# Reading side-chain swaps in a nanobody against ferredoxin

The surface of ferredoxin that this nanobody covers is mostly helical. A tryptophan, an alanine and a leucine form a nonpolar patch, with several arginines and lysines around it.

Target sequence: MRLSMEEKQALYDYACPNHCNTVTRLKWVTALTVDPERKHRMLALARKIDTEEMEQCYPCFYRCLRSEMERYQQAKQYLHLVEAGTDYEEDMYDEAV

Starting nanobody (VHH): QWQLVESGGGLVQAGGSLRLSCTASGFTISTYFMGWYRQTAGNEREWVAFITNKGKPDEADSVKGRFTISRDNAKNTVYLQMNSLKPEDTAVYYCAAYDPSEDGDAADEDIYWGQGTPVTVSS

Backbone model:
């Protein structure tokens, strides 16, 4: 399955370990979305997840998505720290890597 | 013809509790997923909780452990018990109904909305 970064971020924000609940959350969020284009994209995502094929592989899918998004967020933070810290590195908190 | 009416909102101090009720008329909630969402002025709508037609609840991470959704089909009513309230919970709370037998097109016409009940949590 191919997912855009927007779709991956939405799943990272709303998905939970339970497949049925994730589908239901995405449908509720779709209904609450005001922007028509974002609403249509969110509905399309809900339908991508709402399949028997996805249900069968969902525990692996969920764990892999969360791991991917966590690594992505960590890489972004590292890049920002390198760029911000080129002149002066006083932020000890982020040097734990 | 159908209607969802929320009640139980009001002013409460931080750390306090409120119980919201939502009663349906014109239809029977027994086959519906029931939910709550909230909205503050100038902000987007935020999903809070839903409960399936079989009584299985799910609460948003921001309220999990503090809010509990429940339903009483005999009274055609859904509840939101709100404990350990915080100032950031201040919002208008809306009840909603979703028919899970629909083809999952969650446009506004596929979900029924209530009129809202305001909740204010003072610090």
């Amino acid at each position: 399955m191919r997912l855009s970064m927007e779709e991956k971020q939405a799943l990272y924000d709303y998905a939970c370990p339970n497949h049925c609940n994730t589908v239901t959350r995405l449908k509720w969020v779709t209904a609450l979305t005001v922007d028509p284009e974002r609403k249509h994209r969110m509905l399309a995502l809900a339908r991508k997840i709402d399949t028997e094929e996805m249900e069968q592989c969902y525990p692996c899918f969920y764990r892999c998505l969360r791991s991917e998004m966590e690594r992505y967020q960590q890489a972004k933070q590292y890049l920002h720290l390198v760029e911000a810290g080129t002149d002066y590195e006083e932020d000890m908190y982020d040097e734990a890597v | 013809q159908w209607q969802l009416v929320e009640s139980g909102g009001g002013l409460v101090q931080a750390g306090g509790s409120l119980r919201l009720s939502c009663t349906a008329s014109g239809f029977t909630i027994s086959t519906y997923f029931m939910g709550w969402y909230r909205q503050t002025a100038g902000n987007e709508r935020e999903w809070v909780a839903f409960i399936t037609n079989k009584g299985k609840p799910d609460e948003a991470d921001s309220v999990k452990g503090r809010f509990t959704i429940s339903r009483d089909n005999a009274k055609n009513t859904v509840y939101l018990q709100m404990n350990s309230l915080k100032p950031e919970d201040t919002a208008v709370y809306y009840c909603a109904a979703y028919d899970p037998s629909e083809d999952g097109d969650a446009a506004d016409e596929d979900i029924y909305w209530g009129q809202g009940t305001p909740v204010t949590v003072s610090s």

Nothing here was measured at the bench, and both the structures and the effects on binding are a model's predictions. Residues are numbered sequentially along each chain, without an antibody numbering scheme. Each step makes one or more swaps in the parent, meaning the best design so far, and is compared with it.

## 1. D58N+E59W

What happens when two neighboring acids in the binder's CDR2 become asparagine and tryptophan?

The predicted effect of D58N+E59W is negative. In the parent, Asp58 rests against target Asn21 and forms a salt bridge with target Arg25, which the binder's Glu59 only grazes. The variant cannot be placed reliably on the target. Losing the charge pair is a plausible cause, but it cannot be separated from the effect of the bulky tryptophan.

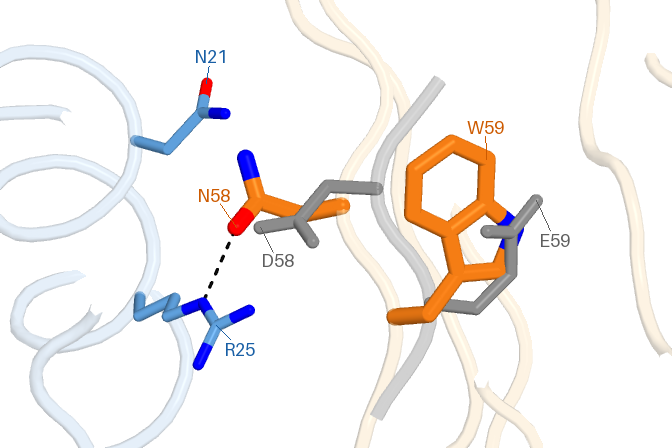
D58N+E59W beside target Asn21 and Arg25, with old side chains in gray, new ones in orange and target residues in blue. In every panel, a dashed line is a polar contact in that particular model; only those that persist from model to model count as bonds in the text.

## 2. D58I

How does the binder fare with isoleucine at position 58?

D58I is computed to be strongly unfavorable. A branched hydrocarbon cannot replace the aspartate's salt bridge to target Arg25, and it offers no polar group to target Asn21. The model finds no dependable pose, so this mismatch is inferred from the parent's contacts.

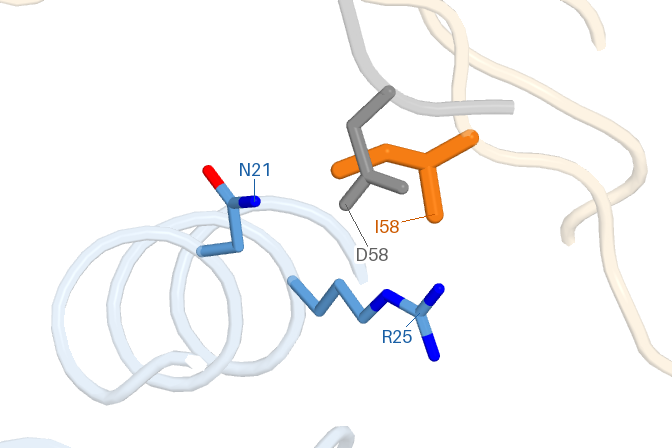
The D58I swap, with target Asn21 and Arg25.

## 3. A97W

What does tryptophan do in place of Ala97, at the base of the binder's CDR3?

With A97W, the modelled interaction gets much weaker. The alanine makes only glancing contact with target Trp28, and the variant's position on the target is uncertain. The contacts do not explain so large an effect, though the big ring might disturb the nanobody's own packing.

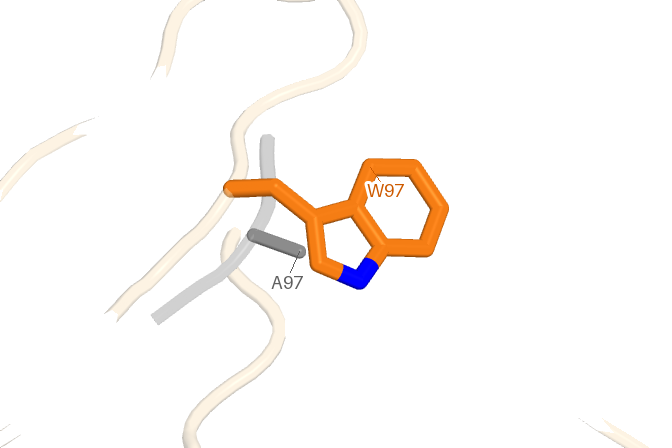
The A97W swap, with no target residue near enough to be drawn.

## 4. G104Y

What follows from replacing Gly104 in CDR3 with tyrosine?

G104Y has a negative predicted effect. The glycine lightly brushes target Lys27, Leu43 and Arg47, while the tyrosine variant yields no trustworthy complex. An aromatic ring may be too bulky for this point in the loop.

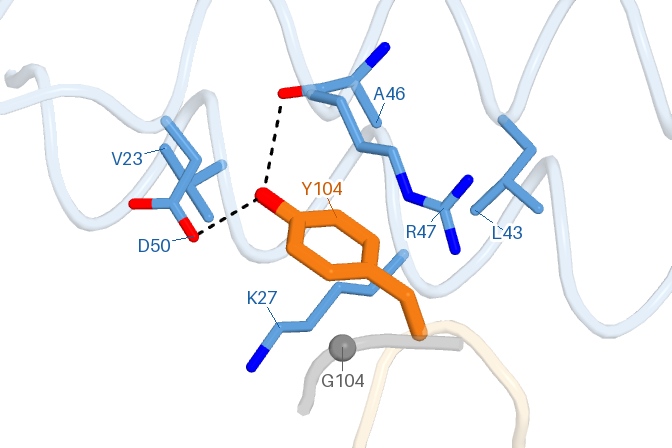
G104Y among target Val23, Lys27, Leu43, Ala46, Arg47 and Asp50.

## 5. D108E

How does lengthening the acid at CDR3 position 108 by one carbon affect the design?

The modelled interaction becomes far weaker with D108E. The parent's Asp108 forms a salt bridge with target Lys39, and although glutamate keeps the charge, no clear binding arrangement emerges. Its extra reach may put the carboxylate in a less suitable place. Keeping a charge does not guarantee keeping its geometry.

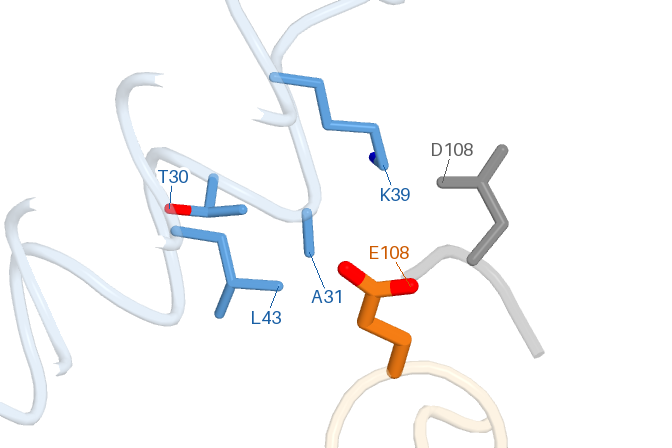
D108E laid onto the parent's pose, near target Thr30, Ala31, Lys39 and Leu43.

## 6. D58L

What is the effect of leucine, which resembles aspartate in outline, at binder position 58?

For D58L, the predicted effect is strongly negative. Leucine branches at the same carbon as aspartate but has no charge to offer target Arg25, and the model cannot settle on a pose. Shape alone seems insufficient beside that arginine and target Asn21.

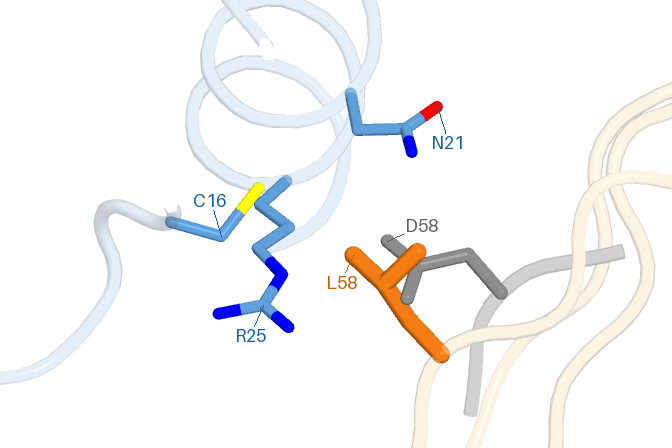
The D58L swap, with target Cys16, Asn21 and Arg25.

## 7. G104D

What happens when the binder's Gly104 becomes aspartate?

G104D is computed to be favorable. Where glycine skims target Lys27, Leu43 and Arg47, aspartate makes only a light contact with Arg47, so direct contacts do not explain the gain. A negative charge may suit these basic surroundings, or replacing glycine may limit the loop's flexibility. This variant becomes the parent.

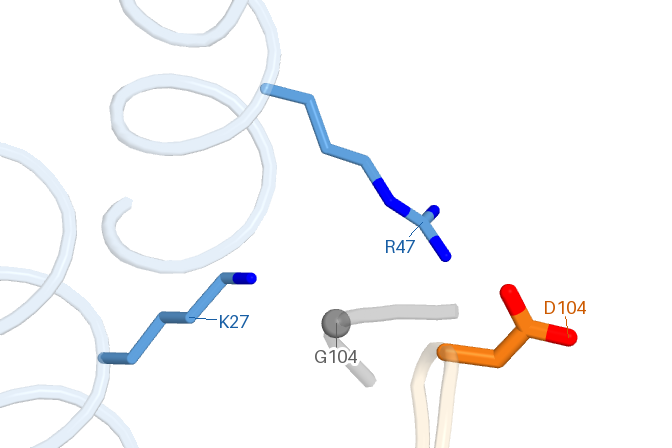
G104D next to target Lys27 and Arg47.

## 8. F50T

How does the design respond to threonine in place of Phe50 in CDR2?

F50T makes the modelled interaction much weaker. The phenylalanine lies against target Asn21, Thr24 and Trp28, spanning successive turns of a helix. Threonine is probably too small to cover that stretch, although the variant gives no reliable structure to check.

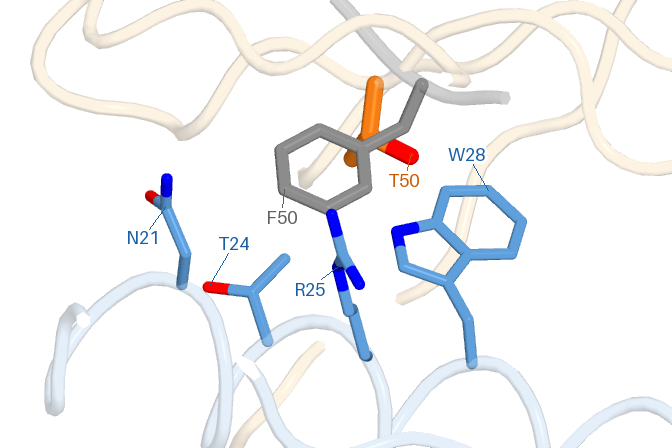
F50T facing target Asn21, Thr24, Arg25 and Trp28.

## 9. A107S

What comes of adding a hydroxyl to Ala107 in CDR3?

A107S is computed to be highly unfavorable. The alanine has no consistent contact with the target, and the serine variant has no well-defined placement. The contacts leave this result unexplained, and a change in the loop's preferred shape is only a possibility.

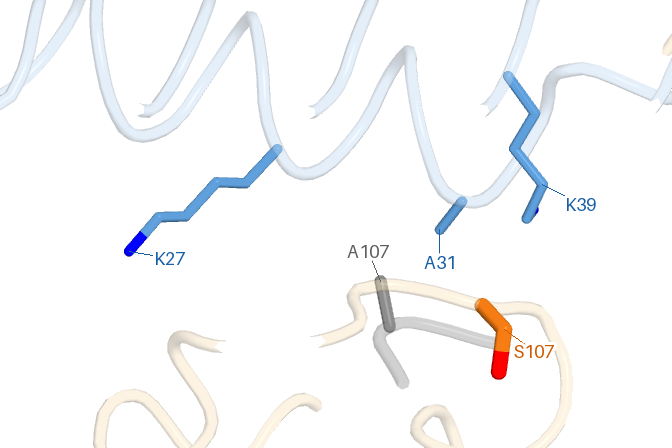
The A107S swap, with target Lys27, Ala31 and Lys39.

## 10. D58L+E59D

What if leucine at binder position 58 is paired with aspartate at 59?

The predicted effect of D58L+E59D is strongly negative. In the current parent, Asp58 pairs with the charge of target Arg25, and Glu59 makes a backbone hydrogen bond to the same residue. The variant cannot be positioned with confidence. Since D58L also fares badly alone, an aspartate next door apparently cannot stand in for the one removed.

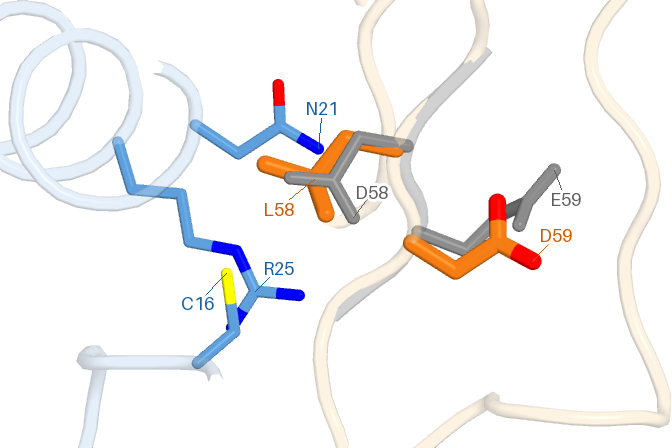
D58L+E59D laid onto the parent's pose, with target Cys16, Asn21 and Arg25.

## 11. G35K

What does lysine do in place of Gly35 in CDR1?

The modelled interaction gets far weaker with G35K. The glycine sits just within reach of target Trp28, and no credible pose is found once it is replaced. A long, charged side chain probably crowds the space that the target's ring occupies.

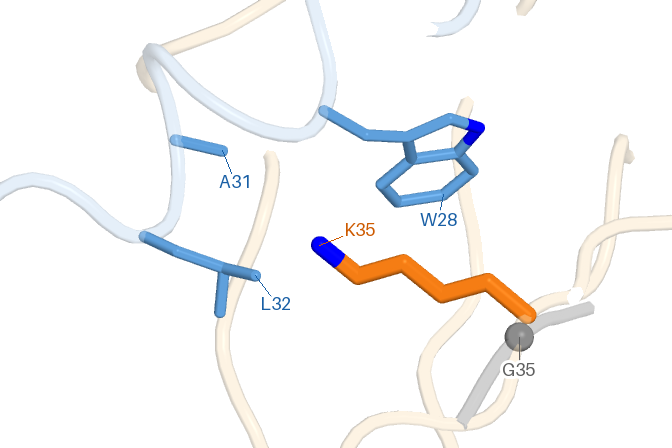
G35K near target Trp28, Ala31 and Leu32.

## 12. F50H

How does a histidine ring compare with phenylalanine at binder position 50?

F50H is computed to be very unfavorable. The parent's contacts with target Asn21, Thr24 and Trp28 give way to an uncertain arrangement. Histidine is aromatic but smaller and more polar, which suggests that this position depends on a broad nonpolar face.

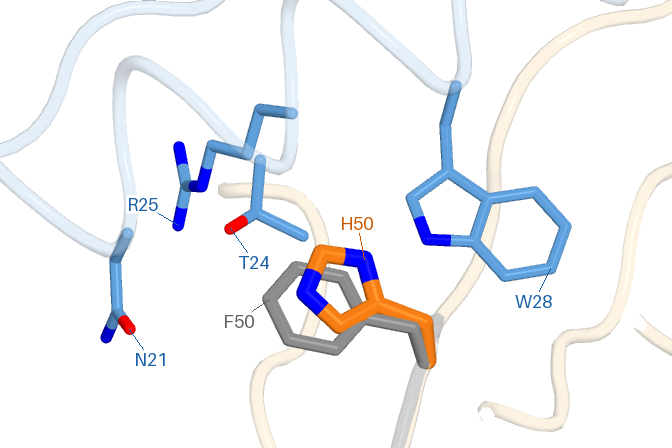
F50H laid onto the parent's pose, beside target Asn21, Thr24, Arg25 and Trp28.

## 13. F33V+F50Y

What happens when Phe33 in CDR1 becomes valine and Phe50 in CDR2 becomes tyrosine?

Together, F33V+F50Y have a negative predicted effect. The binder's Phe33 leans on target Thr24, whereas Val33 touches target Trp28. Its Tyr50 lies against target Thr24, Arg25 and Trp28 and forms a hydrogen bond to the backbone of Asn21. A new hydrogen bond thus does not ensure a gain. The cost could come from the lost ring, the added hydroxyl or both.

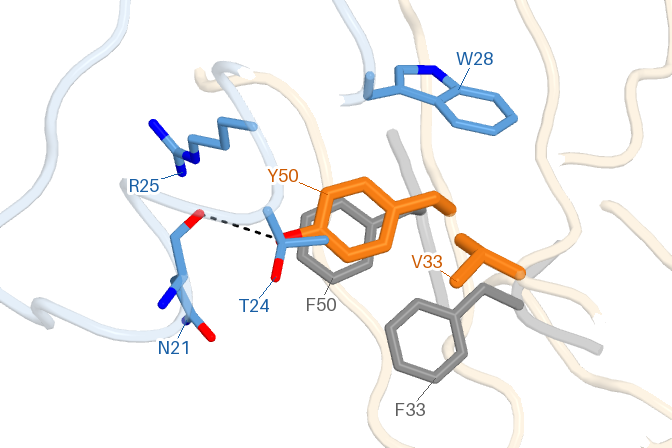
F33V+F50Y with target Asn21, Thr24, Arg25 and Trp28.

## 14. D105Y+D108F

What results from exchanging two CDR3 aspartates for aromatic residues?

With D105Y+D108F, the modelled interaction gets stronger. The binder gives up the salt bridges from Asp105 to target Arg47 and from Asp108 to target Lys39. In their place, Tyr105 lies along target Leu43 and Arg47, and Phe108 just grazes target Ala31.

Exposed salt bridges often contribute little because water competes for the charges, whereas a ring can cover both a leucine and the hydrocarbon part of an arginine. That may explain the gain, but neither swap is tested alone. Both pass into the new parent, alongside G104D.

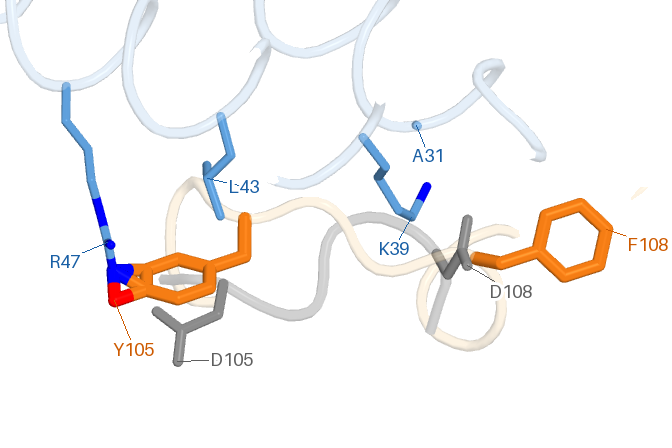
D105Y+D108F with target Ala31, Lys39, Leu43 and Arg47.

## 15. D104T+F108E

How does the binder fare with threonine at 104 and glutamate at 108?

D104T+F108E is computed to be strongly unfavorable. In this parent, Asp104 rests on target Lys27, though it lies near the like charge of target Asp50. Thr104 has no lasting contact, and Glu108 trades the phenylalanine's light touch on target Ala31 for one on Lys39. The binder's Tyr105 gains contacts with target Lys27 and Ala46, evidently without compensating. Glutamate at 108 also does poorly in step 5, but here either swap could be responsible.

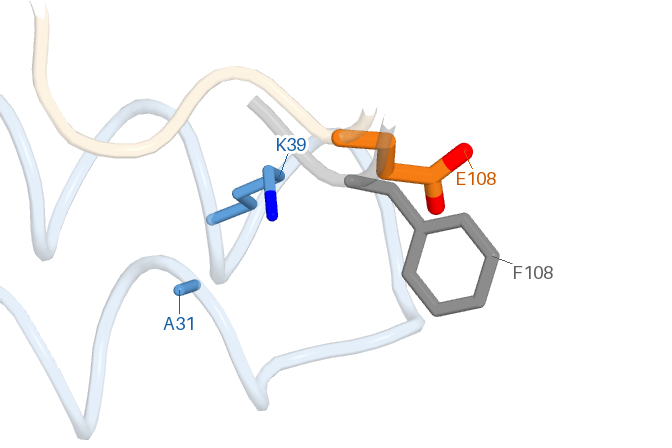
The F108E swap, with target Ala31 and Lys39.

## 16. A96F

What is the effect of enlarging Ala96 in CDR3 to phenylalanine?

The predicted effect of A96F is sharply negative. Alanine already sits against target Trp28, and phenylalanine reaches both Trp28 and Leu32. Elsewhere, binder Arg45 meets target Val34, and binder Tyr105 gains contact with target Lys27 and a hydrogen bond to target Asp50. Binder Asp58, however, loses its packing against target Asn21. These scattered changes suggest that the ring shifts how the nanobody sits, giving a poorer fit despite the added contacts.

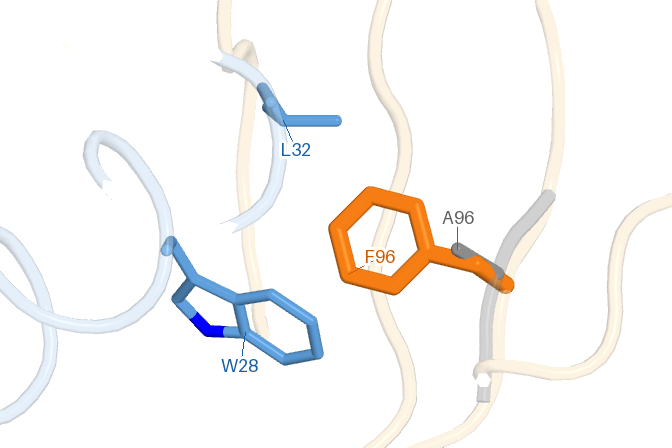
A96F beside target Trp28 and Leu32.

## 17. D58Q

What does polar, uncharged glutamine do at binder position 58?

D58Q leaves the modelled interaction much weaker. Glutamine can form hydrogen bonds, but it cannot reproduce the salt bridge to target Arg25, and its extra length may fit poorly beside target Asn21. No convincing pose results. Every variant lacking Asp58 does worse than its parent, which points to a need for the charge.

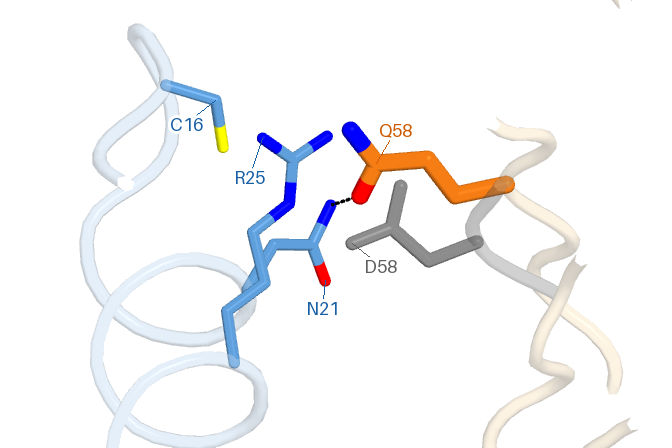
The D58Q swap, with target Cys16, Asn21 and Arg25.

## 18. Y98M

What happens when methionine replaces Tyr98 in CDR3?

Y98M has a positive predicted effect. Tyrosine contacts target Trp28, while methionine lies against both Trp28 and Lys27. A flexible nonpolar chain may follow the tryptophan ring and the lysine's hydrocarbon stem more closely than a rigid ring can. Binder Tyr105 also gains contact with target Lys27 and a hydrogen bond to target Asp50, though both appear in step 16 too and so do not ensure a gain. The swap is kept.

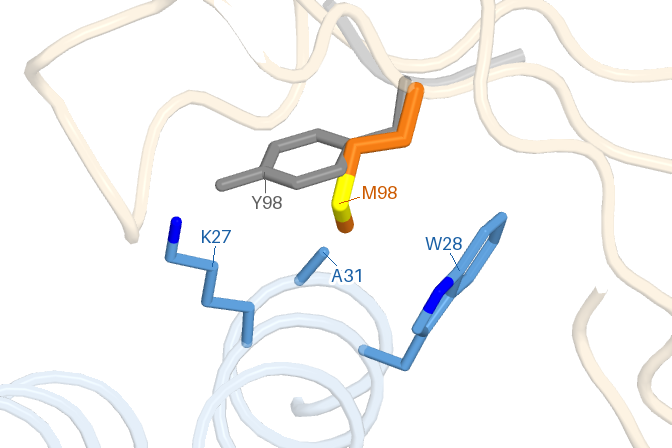
Y98M with target Lys27, Trp28 and Ala31.

## What this target wants from a binder

The best design overall carries Y98M+G104D+D105Y+D108F. Its interface is predicted with confidence, and its modelled interaction is far stronger than that of the starting nanobody.

Final sequence: QWQLVESGGGLVQAGGSLRLSCTASGFTISTYFMGWYRQTAGNEREWVAFITNKGKPDEADSVKGRFTISRDNAKNTVYLQMNSLKPEDTAVYYCAAMDPSEDDYAAFEDIYWGQGTPVTVSS

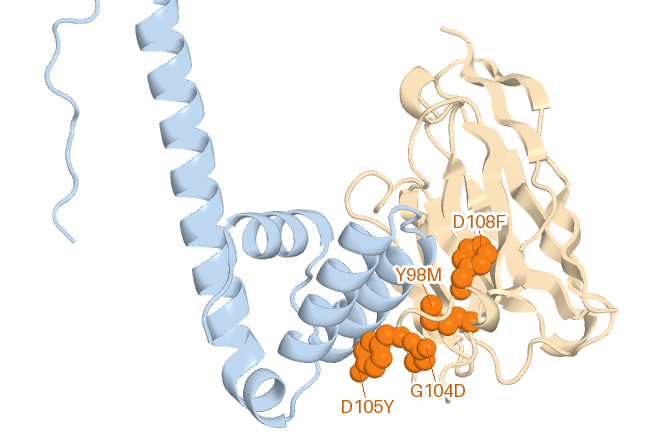
The whole final complex, with the target in pale blue, the binder in pale orange and the side chains that differ from the start as orange spheres.

The predictions favor a closely fitted nonpolar surface around target Trp28, supplied by the binder's Trp47, Phe50, Ala96 and Met98. Nearby, binder Phe33 covers target Thr24, binder Ile111 meets target Ala31, and framework residues Tyr37, Arg45 and Trp113 surround target Leu32. Phenylalanine is preferred over threonine or histidine at binder position 50, and methionine over tyrosine at 98.

Among the charge pairs, the predictions most consistently favor keeping binder Asp58 against target Arg25. The final model also pairs binder Asp61 with that arginine and binder Glu44 with target Arg38, though neither position is varied. In CDR3, the favored combination is aspartate at 104, phenylalanine at 108 and tyrosine at 105, whose side chain lies across target Lys27, Leu43 and Ala46 and forms a hydrogen bond to target Asp50.

On the binder, the predictions argue against uncharged residues at 58, large side chains at the small positions 35, 96 and 97, tyrosine at 104, serine at 107 and glutamate at 108.